Recognition of a gene transfer agent family protein by a helical minibinder

The site on this gene transfer agent family protein from Paracoccaceae posed a problem of mixed chemistry. A phenylalanine, a tryptophan and several leucines and alanines lay among acidic, basic and polar groups, so a partner had to cover nonpolar surface while compensating the polar atoms that it shielded from water.

Target sequence: MAHGDIAITLAGRGYALRPTFGAAREIERRTDFALAELCQVHRAGRLKYEEAATIIWAGAEAAGERFNVDDVAEAVFMVRITDPALREAIGLFLLALLWSPETARKKWLEETGAADPTG

Starting design: SKETEEEIAKAISELENLIREAESSKTTSRNLREAIRDAKDYLEDFKKNYDPDQLARILMRLKSFQSTLEALMEADSQ

Computed backbone of the complex, before any changes:
Amino acid sequence: MAHGDIAITLAGRGYALRPTFGAAREIERRTDFALAELCQVHRAGRLKYEEAATIIWAGAEAAGERFNVDDVAEAVFMVRITDPALREAIGLFLLALLWSPETARKKWLEETGAADPTG
Amino acid sequence: SKETEEEIAKAISELENLIREAESSKTTSRNLREAIRDAKDYLEDFKKNYDPDQLARILMRLKSFQSTLEALMEADSQ
Repeated sequence: MAHGDIAITLAGRGYALRPTFGAAREIERRTDFALAELCQVHRAGRLKYEEAATIIWAGAEAAGERFNVDDVAEAVFMVRITDPALREAIGLFLLALLWSPETARKKWLEETGAADPTG
Repeated sequence: SKETEEEIAKAISELENLIREAESSKTTSRNLREAIRDAKDYLEDFKKNYDPDQLARILMRLKSFQSTLEALMEADSQ
């Protein structure tokens, strides 16, 4: 499956986000949203700072990192929720939690507006 | 396990019924149309990529699409 961790640097600190079942469950529990809802909220640019921080924190915990979620939230705030690298990492990570790798890639290309190179 | 496979079969049937109900609605918002498309895409994705060692993950994903459709259909009824 997922294949590798998704990497992001926030405020000078590196995070590896591992798309595991445990991370998926923790995200749904803490945010009280289904993952498919979070994907739609993220596509619409409406994800809140606390939701973004929870997603990053859960992925990093799944990768074996131990971060305080409040420190992650502060890092997200410092780079701003509209940061393109942050948006890409969250988008790729949520898709990896929900879809096979091939379908996640197709969904990401559709969301970013990239043309399918074969078509 | 066999019990989880039975839960998955039930969840698939429930999701298919919910898709049909959502498609029969007289009005469908953009968010609901996207959720319908994603649910249909997941039904194909899960069949293509079925892994019997990850049944709990498959079940969670099916429930996620179901919950999303239910929430959006509820919002449209208000």

The 78-residue binder met the site mainly through helices 2 and 3. In each round, a script mutated the best design so far, the incumbent, and the variant was compared with it. All structures and binding effects described here were computed, and would need experiments to confirm them.

Round 1. M60Y and S64M, in helix 3, greatly reduced predicted binding. M60 had rested against target F21 and A24, while S64 had hydrogen-bonded to the backbone of target L35 and A36. Crowding or loss of the serine hydroxyl could have been responsible, but the variant could not be placed reliably on the target.

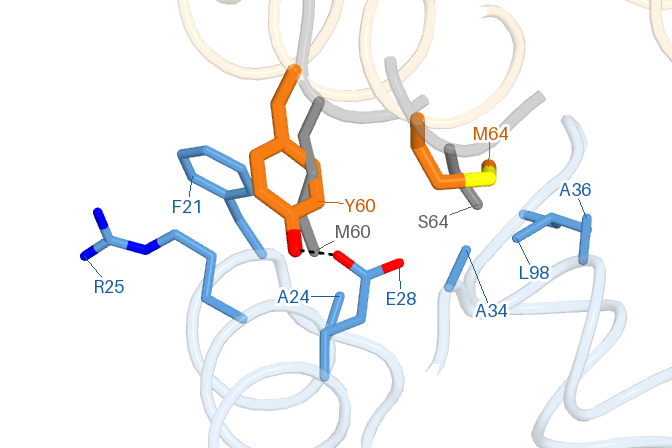
M60Y and S64M near target F21, A24 and A36, with old side chains gray, new ones orange and target residues blue. Throughout, dashed lines are the polar contacts of just the one model drawn; only those that persist from model to model count as bonds in the text.

Round 2. The variant carrying N49K and R57K ranked far worse. N49, in a loop, had hydrogen-bonded to target S100, and R57, in helix 3, had lain across target T20 and F21 while bonding to the P19 backbone. No dependable binding geometry emerged to show what either lysine did.

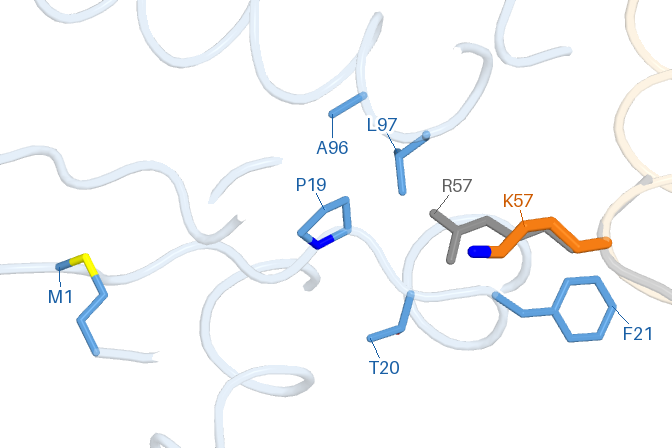
R57K near target P19, T20 and F21.

Round 3. D41Q, in helix 2, was predicted to be very harmful. The aspartate had packed against target W99 and K107, forming a salt bridge with the lysine. Glutamine kept the W99 contact but offered K107 only a neutral hydrogen bond, and binder D45 lost contacts with target W99 and the S100 backbone. The negative charge probably helped seat this stretch of helix.

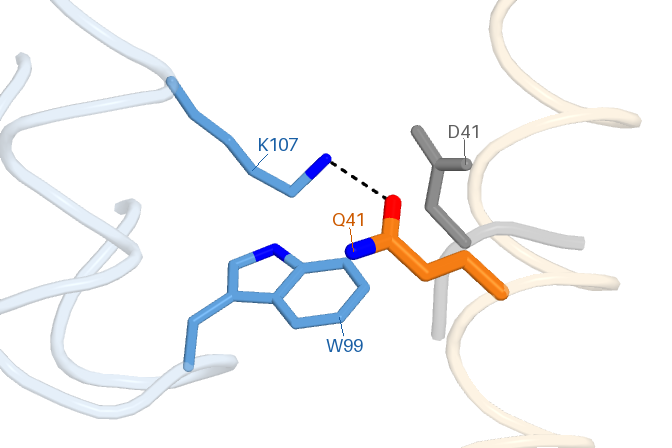
D41Q beside target W99 and K107.

Round 4. A71K, in helix 3, improved predicted binding and gave a new incumbent. Alanine had scarcely reached target E37, whereas lysine lay against it and formed a salt bridge. Either the longer reach or the complementary charge could have supplied the gain.

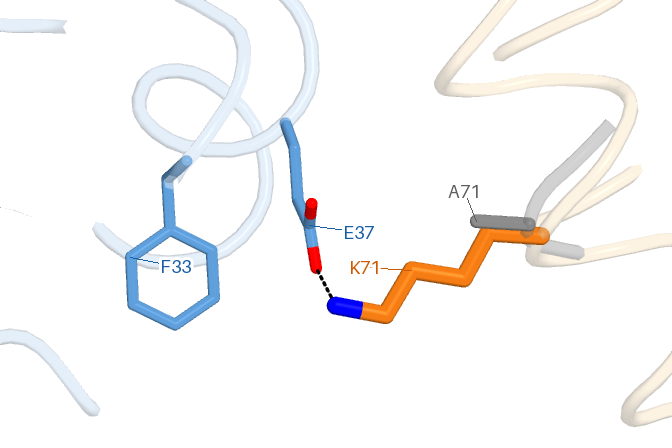
A71K near target F33 and E37.

Round 5. With F65M, in helix 3, the design was expected to be a much weaker binder. Methionine touched the same target residues as phenylalanine, A36, L98 and W99, although binder M60 lost contact with target R25. The contacts alone hardly explained so large an effect; a rigid, flat ring may have filled this nonpolar patch better than a flexible chain.

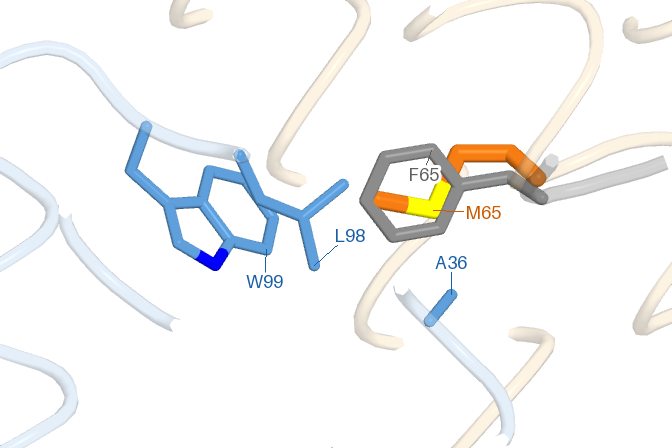
F65M among target A36, L98 and W99.

Round 6. D38Q and D45E, both in helix 2, ranked worse. Position 38 exchanged salt bridges to target R43 and K107, and packing against W99, for a hydrogen bond to K107. The longer E45 still bonded to target S100 and T103 but missed the S100 backbone, and binder N49 let go of that serine. Lost charge and altered reach were both plausible causes.

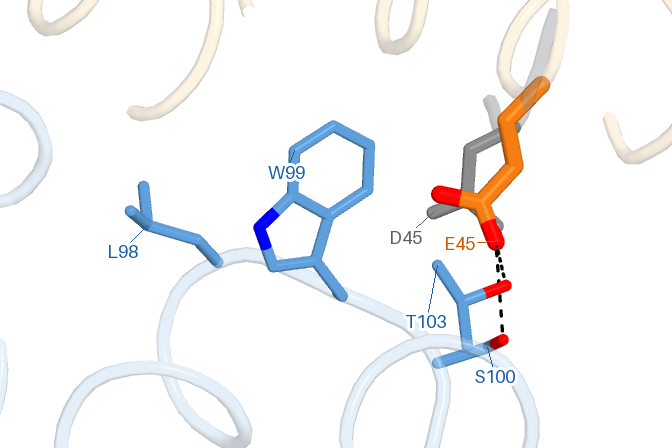
D45E near target W99, S100 and T103.

Round 7. Predicted binding was sharply reduced by R61M with F65Y, in helix 3. R61 had hydrogen-bonded to the backbone of target L97 and L98, which a methionine side chain cannot do in the same way. Tyrosine added a hydroxyl to a ring that had faced nonpolar target A36, L98 and W99. The modelled complex was too uncertain to test either explanation.

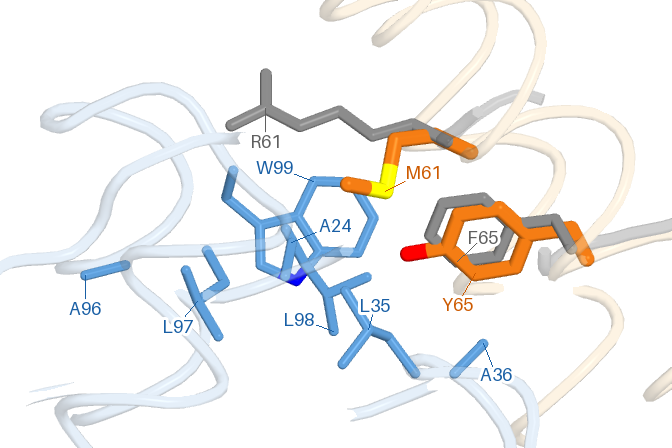
R61M and F65Y near target A36, L97, L98 and W99.

Round 8. A56E, in helix 3, left predicted binding essentially unchanged and was not retained. Both side chains leaned on target F21, and the added carboxylate found no partner, suggesting a position with room to spare.

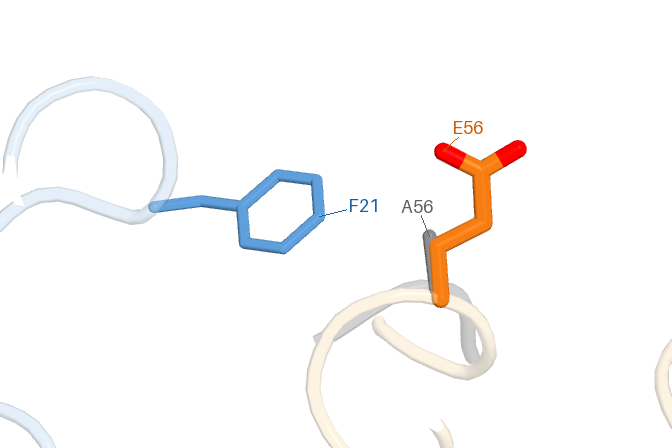
A56E beside target F21.

Round 9. The helix 2 pair E34I and Y42F was far inferior by the score. E34 had made a hydrogen bond to target Q40 and a salt bridge to R43, but isoleucine only grazed them. F42 preserved the packing against target W99. The contacts pointed toward position 34, although this round alone could not separate the mutations.

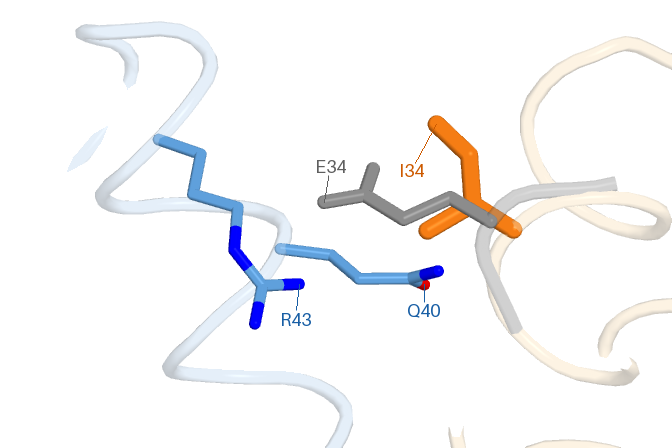
E34I near target Q40 and R43.

Round 10. R37K and D41S, in helix 2, together ranked much worse. R37 had paired with target E110, despite lying near the like-charged K107; lysine made no lasting contact. S41 replaced the salt bridge to target K107 with a hydrogen bond, and binder D38 lost its own bridge to K107 and its contact with target W99. These charged groups appeared to depend on one another.

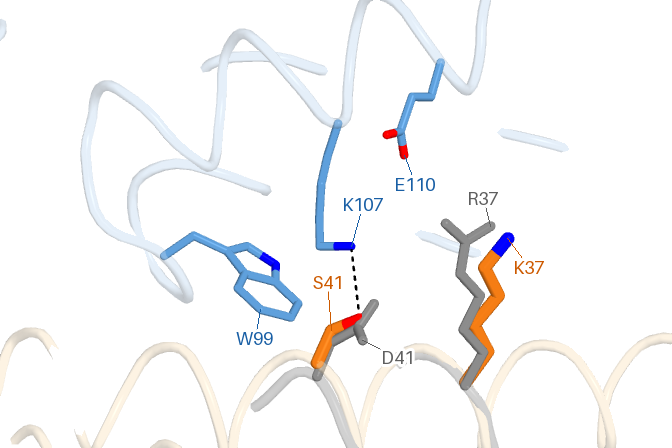
D41S and R37K near target W99, K107 and E110.

Round 11. A39S in helix 2 and R57M in helix 3 were jointly predicted to be helpful, and both entered the incumbent. Position 39 had no persistent target contact before or after, and methionine covered target T20 and F21 as arginine had. An uncharged chain may have been easier to bury there, but the contacts did not explain the gain, and neither mutation was tried alone.

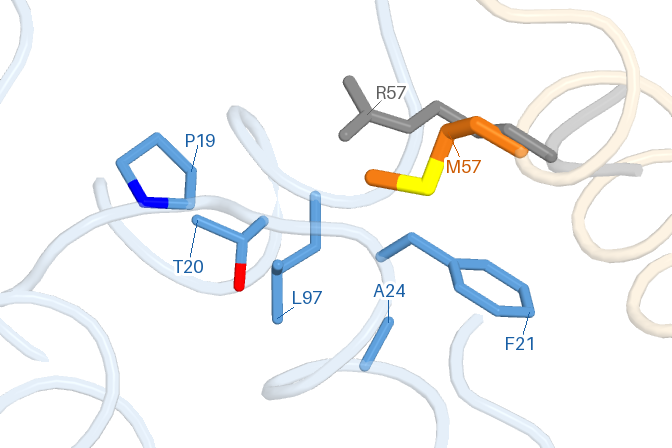
R57M near target T20, F21 and A24.

Round 12. D41H with F65V greatly reduced predicted binding, and no trustworthy arrangement of the complex was obtained. Histidine removed the charge facing target K107, and valine removed the ring facing target A36, L98 and W99. The result was consistent with the single mutations of rounds 3 and 5.

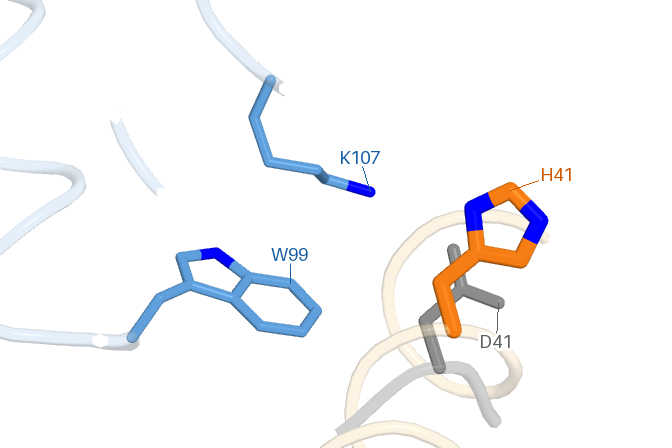
D41H beside target W99 and K107.

Round 13. M60L and L72F, in helix 3, produced a design superior by the score, which became the incumbent. Leucine kept methionine's contacts with target F21, A24 and R25. L72 had only brushed target Q40, whereas phenylalanine packed against target E37. Q40 also traded a hydrogen bond with binder E34 for one with the backbone of binder A35. Better packing at either mutated position might have accounted for the gain.

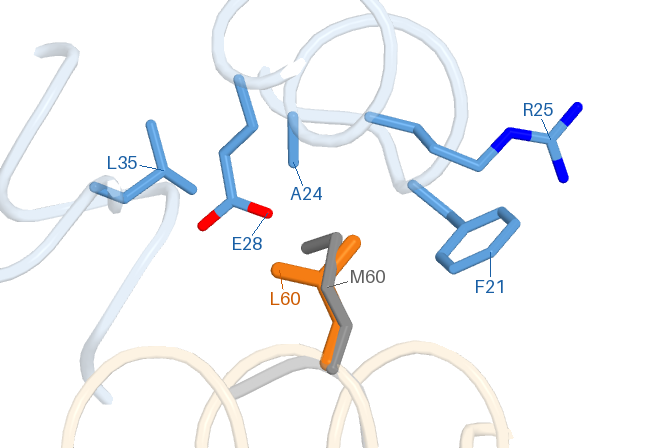
M60L among target F21, A24 and R25.

Round 14. L60F and S64L were predicted to be strongly harmful together. Both enlarged side chains touched more of the target, but position 64 gave up hydrogen bonds to target E28 and the backbone of L35 and A36. Binder helix 2 also lost its backbone bonds to target Q40 and the bridge from D38 to target R43. As round 1 had suggested, bulk here may have kept the helices from seating properly.

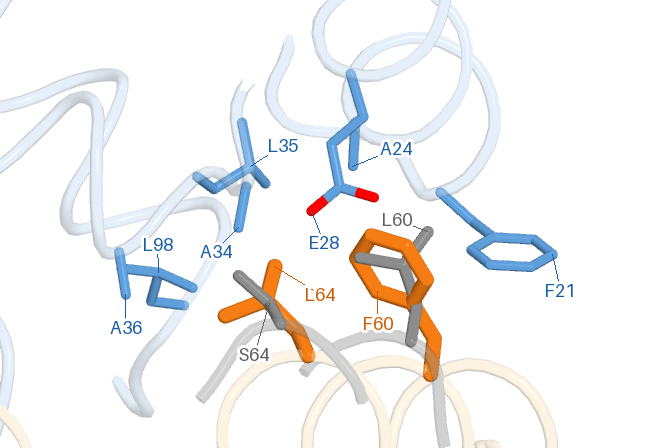
L60F and S64L near target F21, E28, L35 and A36.

Round 15. R61I combined with F72S ranked worse. Isoleucine still touched target L98 but could not reproduce arginine's hydrogen bonds to the backbone of A96, L97 and L98. Serine gave up the packing against target E37. Carbonyls at the end of a target helix are natural partners for arginine, though either loss could have contributed.

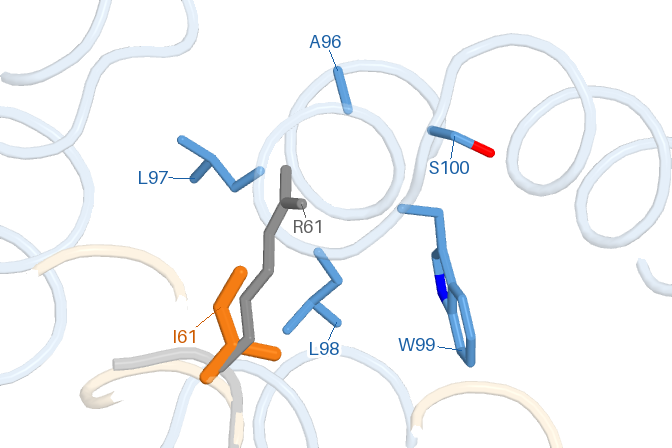
R61I near target A96, L97 and L98.

Round 16. F72Y was predicted to be harmless, but brought no clear advantage and was not kept. Either ring lay against target E37, so the hydroxyl apparently added little. Binder K48 came near the like-charged target K106 without an evident net cost.

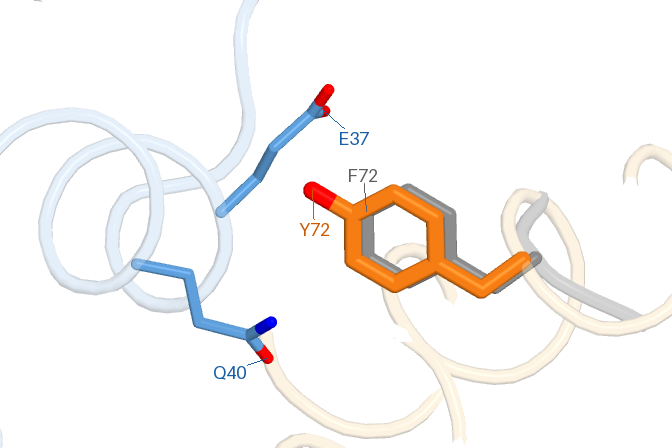
F72Y near target E37 and Q40.

Round 17. After K71E, predicted binding was about the same, and the incumbent kept its lysine. The salt bridge to target E37 had been replaced by two neighboring negative charges, so the contacts did not explain this tolerance. It argued against crediting the gain in round 4 to charge pairing alone.

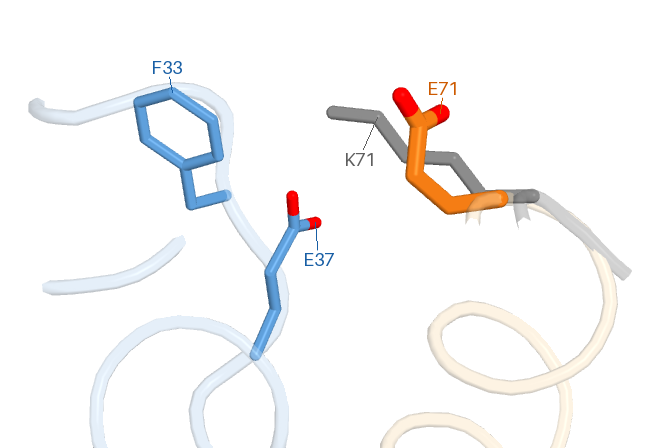
K71E near target F33 and E37.

Round 18. Y42F alone ranked about level with the incumbent and was not adopted. The ring still met target W99, while binder E34 regained its bond to target Q40 and binder M57 reached target L97. The hydroxyl seemed dispensable, making E34I the likelier cause of the decline in round 9, although the incumbent had since changed.

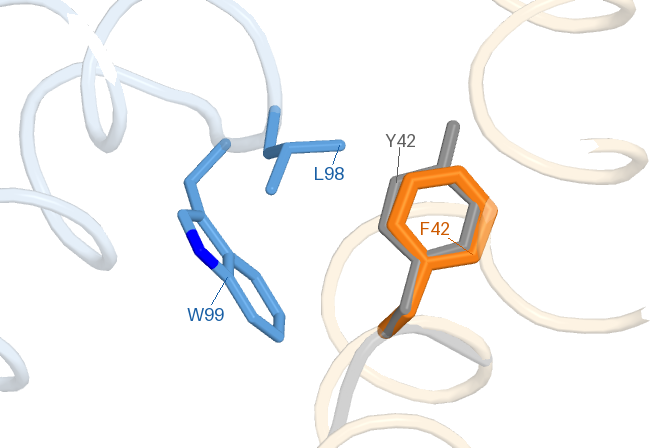
Y42F beside target L98 and W99.

The best design overall was that of round 13, carrying A39S, R57M, M60L, A71K and L72F. It ranked far better than the starting design, and its interface was predicted with confidence.

Final design: SKETEEEIAKAISELENLIREAESSKTTSRNLREAIRDSKDYLEDFKKNYDPDQLAMILLRLKSFQSTLEKFMEADSQ

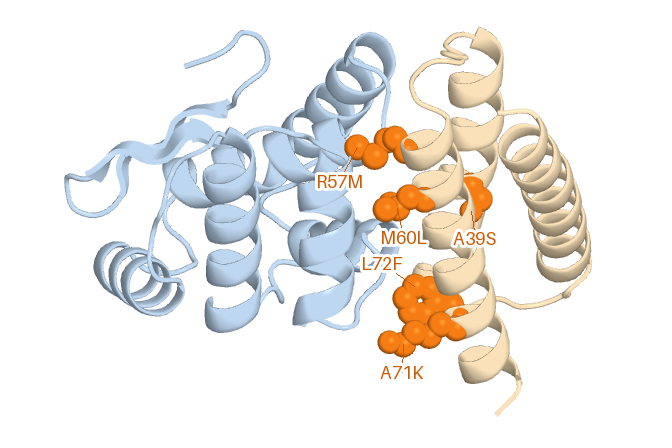
The whole final complex, with the target pale blue, the binder pale orange and side chains that differ from the start as orange spheres.

On binder helix 2, the predictions favored acidic side chains at 34, 38 and 41 facing target R43 and K107, with R37 reaching target E110, an aromatic ring at 42 against target W99, and D45 bonding to target S100 and T103. On helix 3, they favored methionine at 57 and leucine at 60 over target F21, arginine at 61 and serine at 64 for bonds to the target backbone, and phenylalanine at 65 against target A36, L98 and W99. Near target E37, a long side chain of either charge at 71 and an aromatic ring at 72 were accommodated.

The clearest evidence, from single mutations, was for keeping binder D41 and F65; most other preferences were inferred from paired changes. The predictions disfavored neutralizing the acidic face, replacing the ring at 65, enlarging 60 and 64 together, and trading hydrogen bonds to the target backbone for nonpolar contact.